Substitutions in a minibinder against a LytTR family protein

The target was a LytTR family DNA-binding domain-containing protein from Agathobaculum sp.

Target sequence: MHIKILLEPLEGEVEVVIRGRMDDPLVQKLLGACRQVEQARRLFLYRDGRAFLCDYTEVDWFEARGGGVTAHMKGEELEAKCRLHELAEAAASRGFVQISKGLLVNVSQIRSVSAAFSGNYLAELKDGKTTLVISRKYVKSFRSYVMEVL

Starting binder, 83 residues: DITVDPDISNKEAIKINKELLKRFGEVMAKRKGEDDEEANAALEKIAIAWLNLFFAVQDDPKKFSPEHMALFNELRAKGIAVQ

Backbone model:
Amino acid sequence: MHIKILLEPLEGEVEVVIRGRMDDPLVQKLLGACRQVEQARRLFLYRDGRAFLCDYTEVDWFEARGGGVTAHMKGEELEAKCRLHELAEAAASRGFVQISKGLLVNVSQIRSVSAAFSGNYLAELKDGKTTLVISRKYVKSFRSYVMEVL
Amino acid sequence: DITVDPDISNKEAIKINKELLKRFGEVMAKRKGEDDEEANAALEKIAIAWLNLFFAVQDDPKKFSPEHMALFNELRAKGIAVQ
């Protein structure tokens, strides 16, 4: 492991750059240490082999697709390297609730809900173009989460 | 039926929250049991309106006043979430 220390005289956020293979045990240890420093309000998301430290508030919703989990952010899609149920547990304190087997939504990004056929709800997001289905099985837990998270 | 404008004012939001509490109490007083379809449909409409009120106010600290929180908590204590 090579360490370079670049001291900046100006104000700014501390930057951590990890260069290596994602499957390298040392890279995984360094990522774990960074997560502890950043507290539990941020997560690593991935695109094109690069890791980005993102705040949960920047994610609109997560989607389980094709064996992976996609984070939908404003204007882009990133990969979450974990299973949806793990995200649901980790993000529950950050305003996320599961609305179907494969969807986890940021409540702060919901504009409105309405009843749909067969006991489903439709959730319209604040981006003005995304509508998600709250499956019938999740409707009661969705209401409980929103009303109890207050 | 109560429709919630996403751009609702704080004063109107408090008024709607109070109306939802009143309607919830009225429906529960007349409910014939857990299988009362008419009551259950009315309760679902109240729950949806409550949710849409929450979504309309959740980003504005002035709309999350202690009065708003008390009204939301009263509906929660009455079990609207589990209906």
């Amino acid at each position: 492991m090579h360490i370079k220390i670049l001291l900046e005289p100006l104000e700014g956020e501390v930057e951590v750059v990890i260069r290596g293979r994602m499957d390298d045990p040392l890279v995984q240890k360094l990522l774990g240490a960074c997560r502890q420093v950043e507290q539990a309000r941020r997560l690593f998301l991935y695109r094109d082999g690069r890791a980005f430290l993102c705040d949960y508030t920047e994610v609109d919703w997560f989607e389980a697709r094709g064996g992976g989990v996609t984070a939908h952010m404003k204007g882009e899609e990133l990969e979450a390297k974990c299973r949806l149920h793990e995200l649901a547990e980790a993000a529950a304190s950050r305003g996320f609730v599961q609305i179907s087997k494969g969807l986890l939504v940021n409540v702060s990004q919901i504009r409105s809900v309405s009843a749909a056929f067969s006991g489903n709800y439709l959730a319209e997001l604040k981006d003005g173009k995304t509508t998600l289905v709250i499956s019938r099985k999740y409707v009661k837990s969705f209401r409980s989460y929103v009303m109890e998270v207050l | 039926d109560i429709t919630v404008d996403p751009d609702i004012s704080n004063k109107e939001a408090i008024k709607i929250n109070k109306e939802l509490l009143k309607r919830f109490g009225e429906v529960m007083a007349k409910r014939k049991g857990e299988d009362d379809e008419e009551a259950n449909a009315a309760l679902e409409k109240i729950a949806i309106a409550w949710l849409n009120l929450f979504f309309a106010v959740q980003d504005d600290p002035k709309k999350f006043s202690p009065e708003h929180m008390a009204l939301f908590n009263e509906l929660r204590a009455k079990g609207i979430a589990v209906q």

All structures and binding effects described here were predicted by computation, not measured.

The first mutant was Leu51Val, in the binder's second helix, where leucine lay against the target's Val113, Phe142, Arg143 and Val146. Predicted binding was much weaker. Valine reached only Val113, suggesting that it was too short for this largely nonpolar patch.

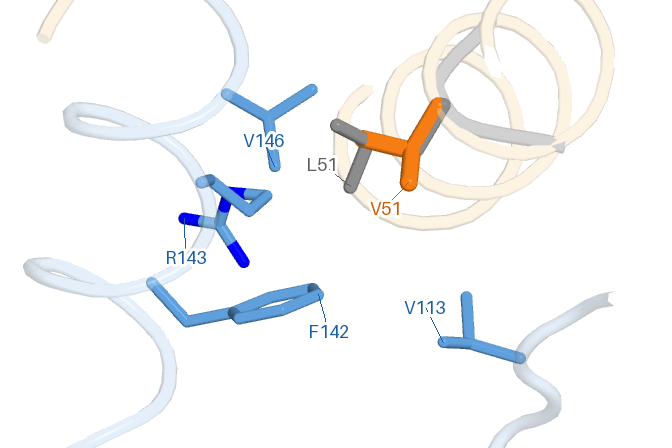
Leu51Val near Val113, Phe142, Arg143 and Val146, with the old binder overlaid on the new pose, the old side chain gray, the new one orange and target residues blue. Dashes in these pictures mark polar contacts in a single prediction; the text goes by what most predictions agree on, which may be fewer bonds.

Phe55Val, one turn along, replaced a ring that contacted the target's Val107, Ile110, Arg111, Ser112, Val113 and Phe142. It was computed to be very unfavorable. Valine kept only Ile110, and the binder's Ile48 and Leu51 lost Val113, so the ring probably helped seat the whole helix.

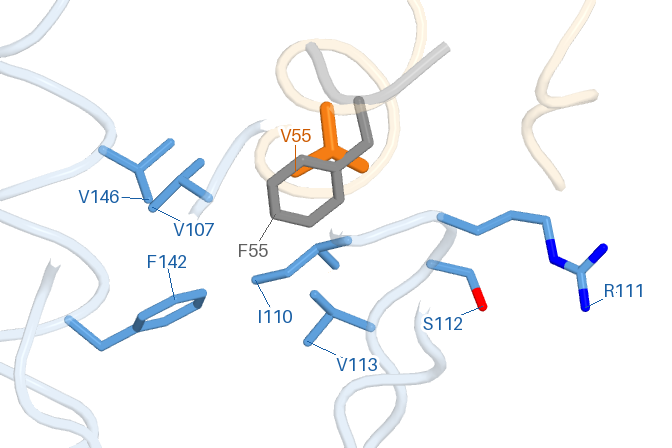
Phe55Val with the target's Val107, Ile110 to Val113, and Phe142.

Glu44Lys changed a second-helix residue that rested against the target's Tyr121 and hydrogen-bonded to it. The mutant had far weaker predicted binding. Its position on the target was too uncertain to assign contacts, though a positive charge may be poorly suited beside the target's Arg143.

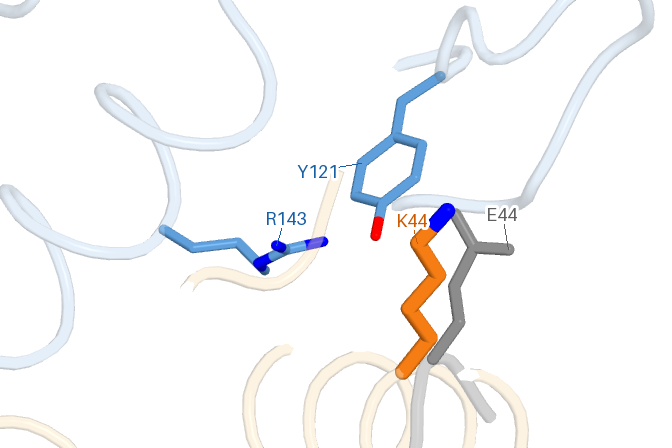
Glu44Lys overlaid on the earlier design's pose, with the target's Tyr121 and Arg143.

Ile48Lys altered the same helix where it met the target's Val113, Ala115 and Tyr121. The computed effect was strongly unfavorable. Lysine touched Ser114 instead, probably leaving the nonpolar patch without a close-fitting partner.

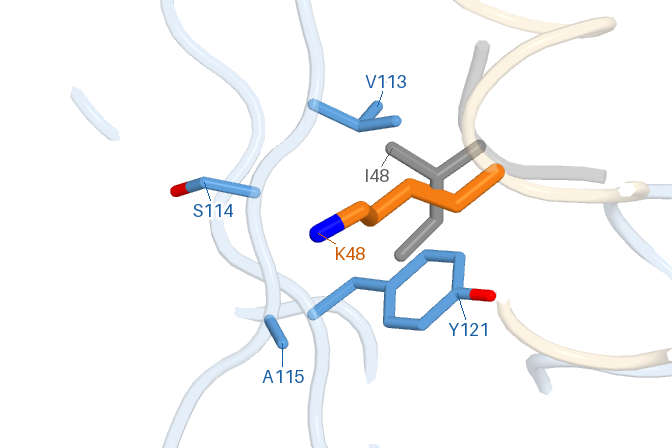
Ile48Lys with the target's Val113, Ser114, Ala115 and Tyr121.

Ala47Glu/Ile48Met changed that isoleucine together with the adjacent alanine, which only grazed the target's Arg143 and Met147. Predicted binding was weaker. Glu47 formed a salt bridge with Arg143, and Met48 retained the isoleucine's partners and added Ser114. However, the binder's Leu51 lost Phe142 and its Phe55 lost Val107. Poorer packing farther along the helix may have outweighed the gains, but neither substitution could be singled out.

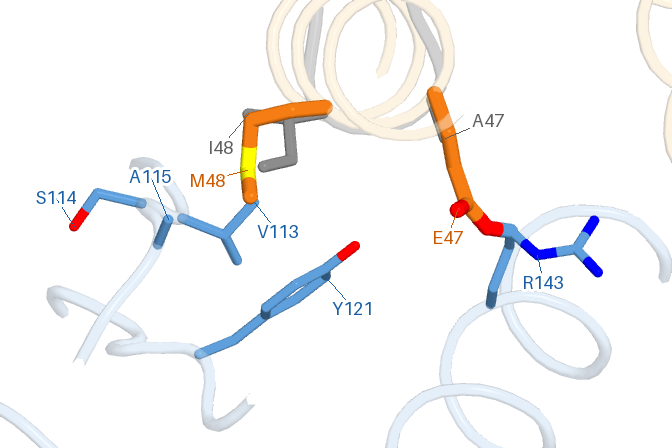
Ala47Glu/Ile48Met with the target's Val113 to Ala115, Tyr121 and Arg143.

Glu44Trp put a large ring in place of the glutamate bonded to the target's Tyr121. This was computed to be highly unfavorable. Tryptophan still hydrogen-bonded to Tyr121 and also touched Val139 and Arg143, but the binder's Ile48 lost Val113 and Ala115, and Leu51 lost Val113. Its bulk may have pushed the helix off those residues.

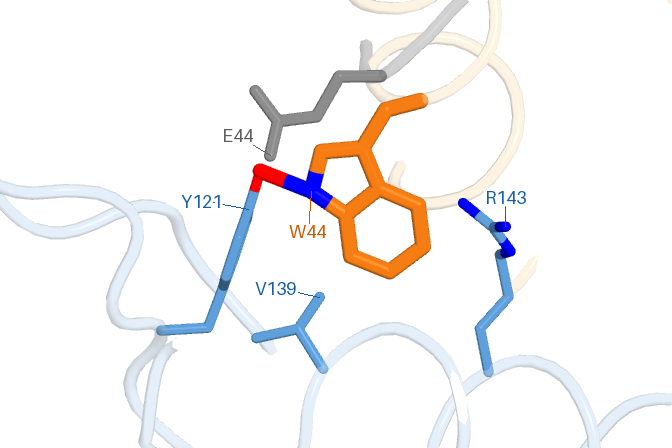
Glu44Trp with the target's Tyr121, Val139 and Arg143.

Glu44Arg exchanged the same partner of Tyr121 for a long, basic side chain. Predicted binding fell sharply. Arginine made only glancing contact with Tyr121, without the hydrogen bond. Taken with lysine and tryptophan, this suggested that a compact, acidic residue suited the space near the target's Arg143.

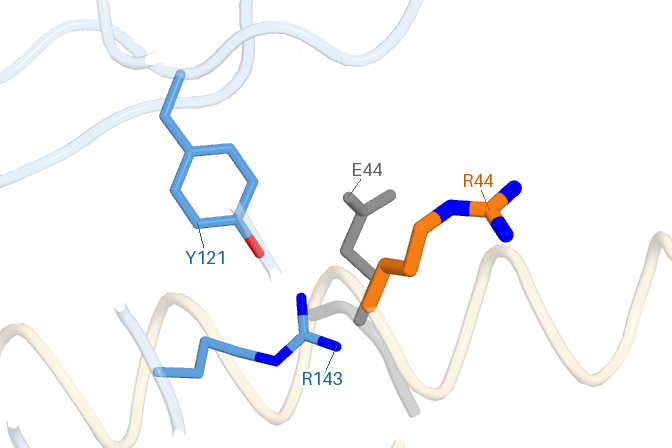
Arg in place of binder Glu44, with the target's Tyr121 and Arg143.

In Asp59Trp, the original residue sat in the loop after the second helix and formed a salt bridge with the target's Lys126. The substitution was computed to be very unfavorable. Tryptophan lay against Val107 and Ser108, while the binder's Gln58 lost its contacts with both and Phe55 lost Val107. The ring apparently displaced existing interactions as well as removing the charge pair.

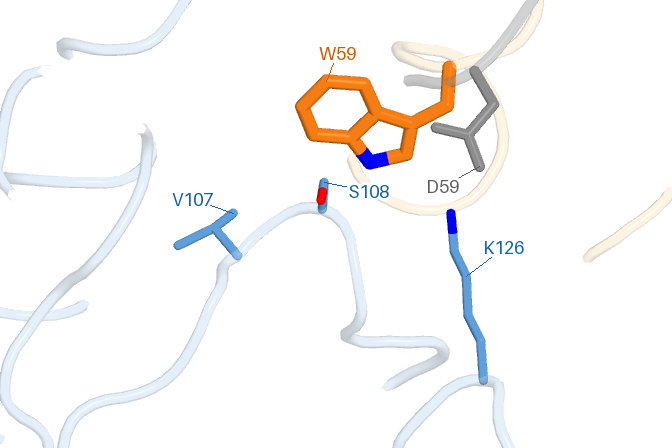
Asp59Trp with the target's Val107, Ser108 and Lys126.

Phe55Tyr added a hydroxyl to the ring nestled among the target's Val107, Ile110 to Val113, and Phe142. Predicted binding became much weaker. Tyrosine retained only Ile110 and Arg111, and the hydrogen bonds from the binder's Glu44 to Tyr121 and Gln58 to the Val107 backbone disappeared. The site probably could not accommodate the extra length or polarity.

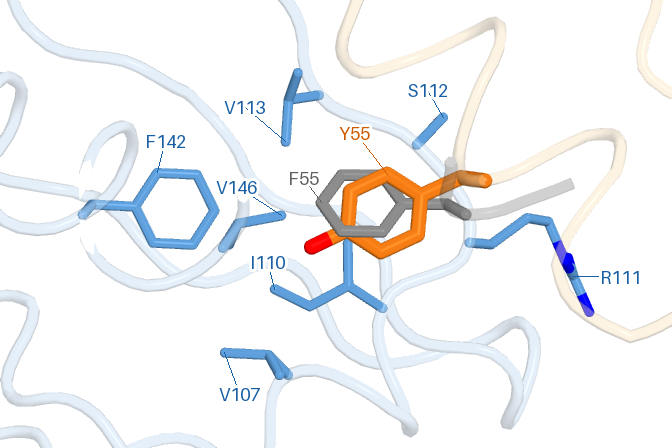
Phe55Tyr with the target's Val107, Ile110 to Val113, and Phe142.

Met69Trp/Phe72Met changed two residues in the binder's third helix, neither in consistent contact with the target. The pair was computed to be favorable, and this mutant became the best design so far. Neither new residue engaged the target steadily either. Elsewhere, the binder's Glu44 gained a salt bridge with Arg143, while Leu51 lost Phe142. Repacking within the binder may have adjusted its fit, but the contacts did not establish the cause or which substitution mattered.

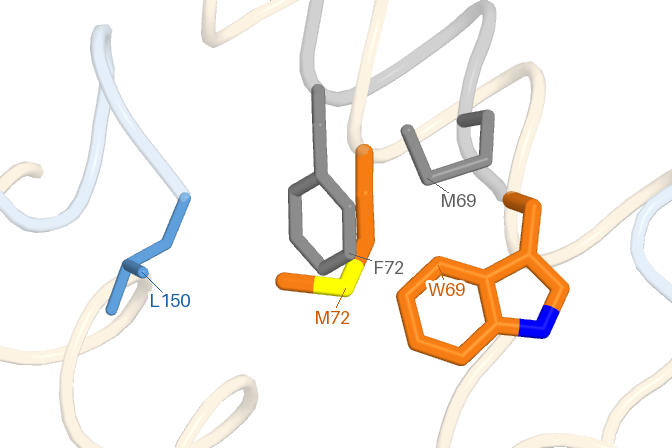
Met69Trp/Phe72Met with the target's Leu150.

Arg76His was made on that new background. The arginine, in the third helix, lay against the target's Met147 and hydrogen-bonded to its backbone. Predicted binding was far weaker than for the best design so far. Histidine still touched Met147 but lacked the hydrogen bond, probably being too short to reach. New contacts from the binder's Trp50 and Trp69 to Leu150 did not compensate.

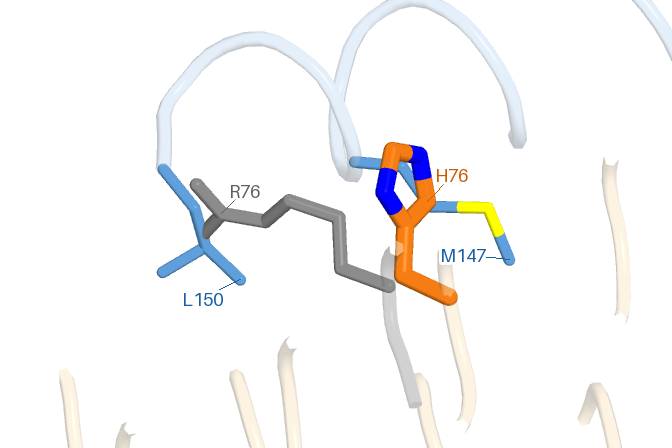
Arg76His with the target's Met147 and Leu150.

Pro6Leu/Arg76Glu replaced both a loop proline that brushed the target's Arg111 and the arginine bonded to Met147. Together they were computed to be strongly unfavorable. Leu6 settled against Arg111 and Glu76 touched Met147, but the bond to the Met147 backbone was gone, as were the binder's Glu44 bonds to Tyr121 and Arg143. Glutamate cannot donate a hydrogen bond to a backbone carbonyl, a plausible cost, although the effect of Leu6 was not separated.

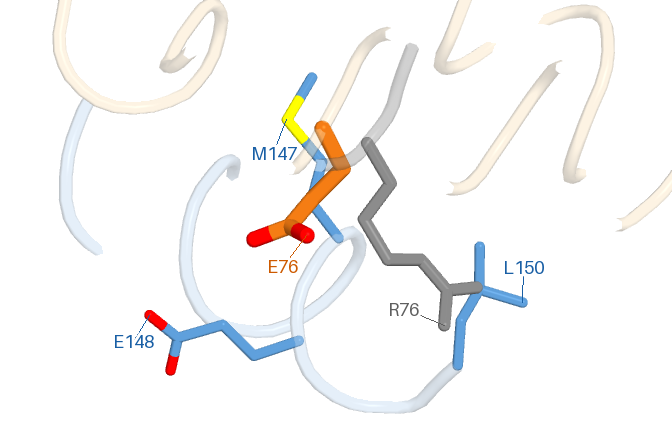
Arg76Glu with the target's Met147, Glu148 and Leu150.

Phe55Pro substituted proline for the second-helix ring that spanned the target's Val107, Ile110 to Val113, and Phe142. A large drop in predicted binding followed. No reliable bound arrangement emerged. Proline removed the aromatic surface and probably distorted the helix too.

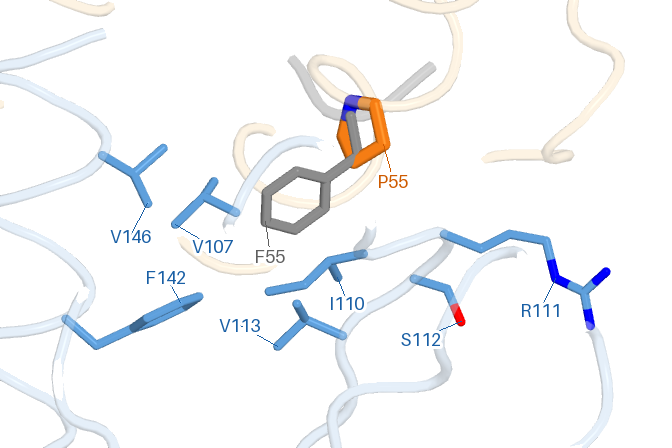
Phe55Pro with the target's Val107, Ile110 to Val113, and Phe142.

Ala47Gln/Ile48Gly changed the alanine at the fringe of the target's Arg143 and Met147, and the isoleucine covering Val113, Ala115 and Tyr121. This mutant's predicted binding was much weaker. Gln47 hydrogen-bonded to Arg143 and touched Met147, but Gly48 made no lasting contact, and the binder's Glu44 lost its salt bridge. Glycine likely uncovered the nonpolar patch and loosened the helix, though it was not tested alone.

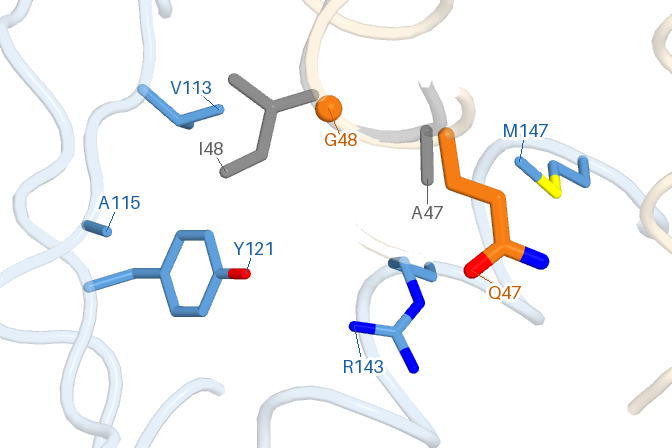
Ala47Gln/Ile48Gly with the target's Val113, Ala115, Tyr121, Arg143 and Met147.

Gly79Leu added a side chain at a third-helix position that had no regular contact with the target. Predicted binding was stronger, making this the best design so far. Leucine lay against the target's Met147, which the binder's Leu51 no longer touched, and the binder's Gln83 gained a hydrogen bond to Ser144. Leucine probably helped by covering the methionine, and perhaps by steadying the helix.

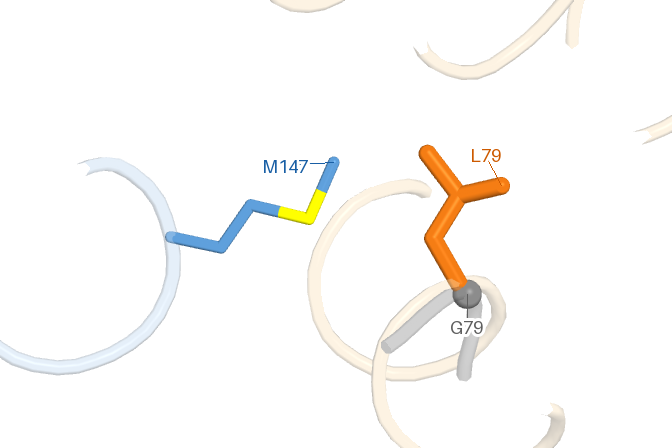
Gly79Leu with the target's Met147.

Lys62Asn/Arg76Ile, made with Leu79 in place, changed a loop lysine in faint contact with the target's Glu11 and the arginine bonded to the Met147 backbone. The combination was computed to be very unfavorable. Asn62 had no stable target partner, Ile76 touched Met147 without hydrogen bonding, and the binder's Ile80 lost Glu148. Every replacement of Arg76 had lost that bond, making it a likely factor, though Asn62 may have contributed.

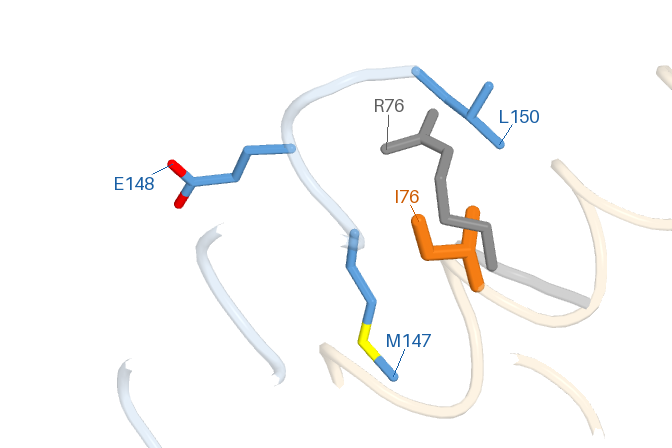
Arg76Ile with the target's Met147, Glu148 and Leu150.

The best design overall carried Met69Trp/Phe72Met/Gly79Leu. Its interface was confidently modelled, and its predicted binding was much stronger than that of the starting binder.

Final sequence: DITVDPDISNKEAIKINKELLKRFGEVMAKRKGEDDEEANAALEKIAIAWLNLFFAVQDDPKKFSPEHWALMNELRAKLIAVQ

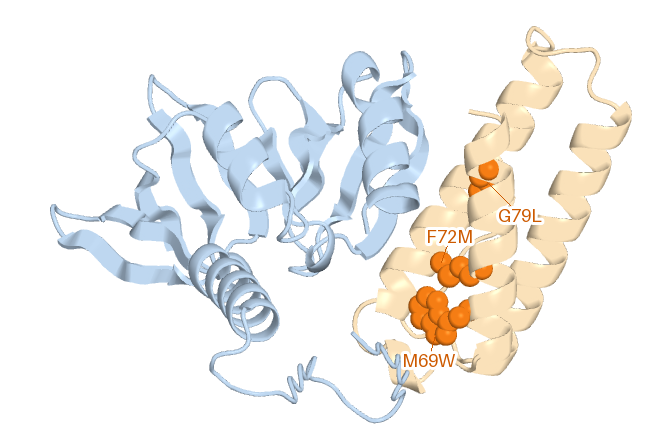
The final complex, with the target pale blue, the binder pale orange and the side chains that differ from the start as orange spheres.

For this target, the predictions favored a binder helix with closely fitted nonpolar side chains: isoleucine at 48 over the target's Val113, Ala115 and Tyr121, leucine at 51 between Val113 and Val146, and phenylalanine at 55 reaching Val107, Ile110 and Phe142. At either end they favored acidic binder residues, Glu44 for Tyr121 and Arg143, and Asp59 for Lys126. Around the target's Met147, they favored the binder's Arg76 as a donor to the backbone and Leu79 as nonpolar cover, with the Trp69/Met72 pair helping for less clear reasons. They argued against shortening the central nonpolar side chains, lysine at 48, tyrosine or proline at 55, positive charge at 44, tryptophan at 44 or 59, and giving up the hydrogen bond at 76. New contacts generally did not pay when they came at the expense of these interactions.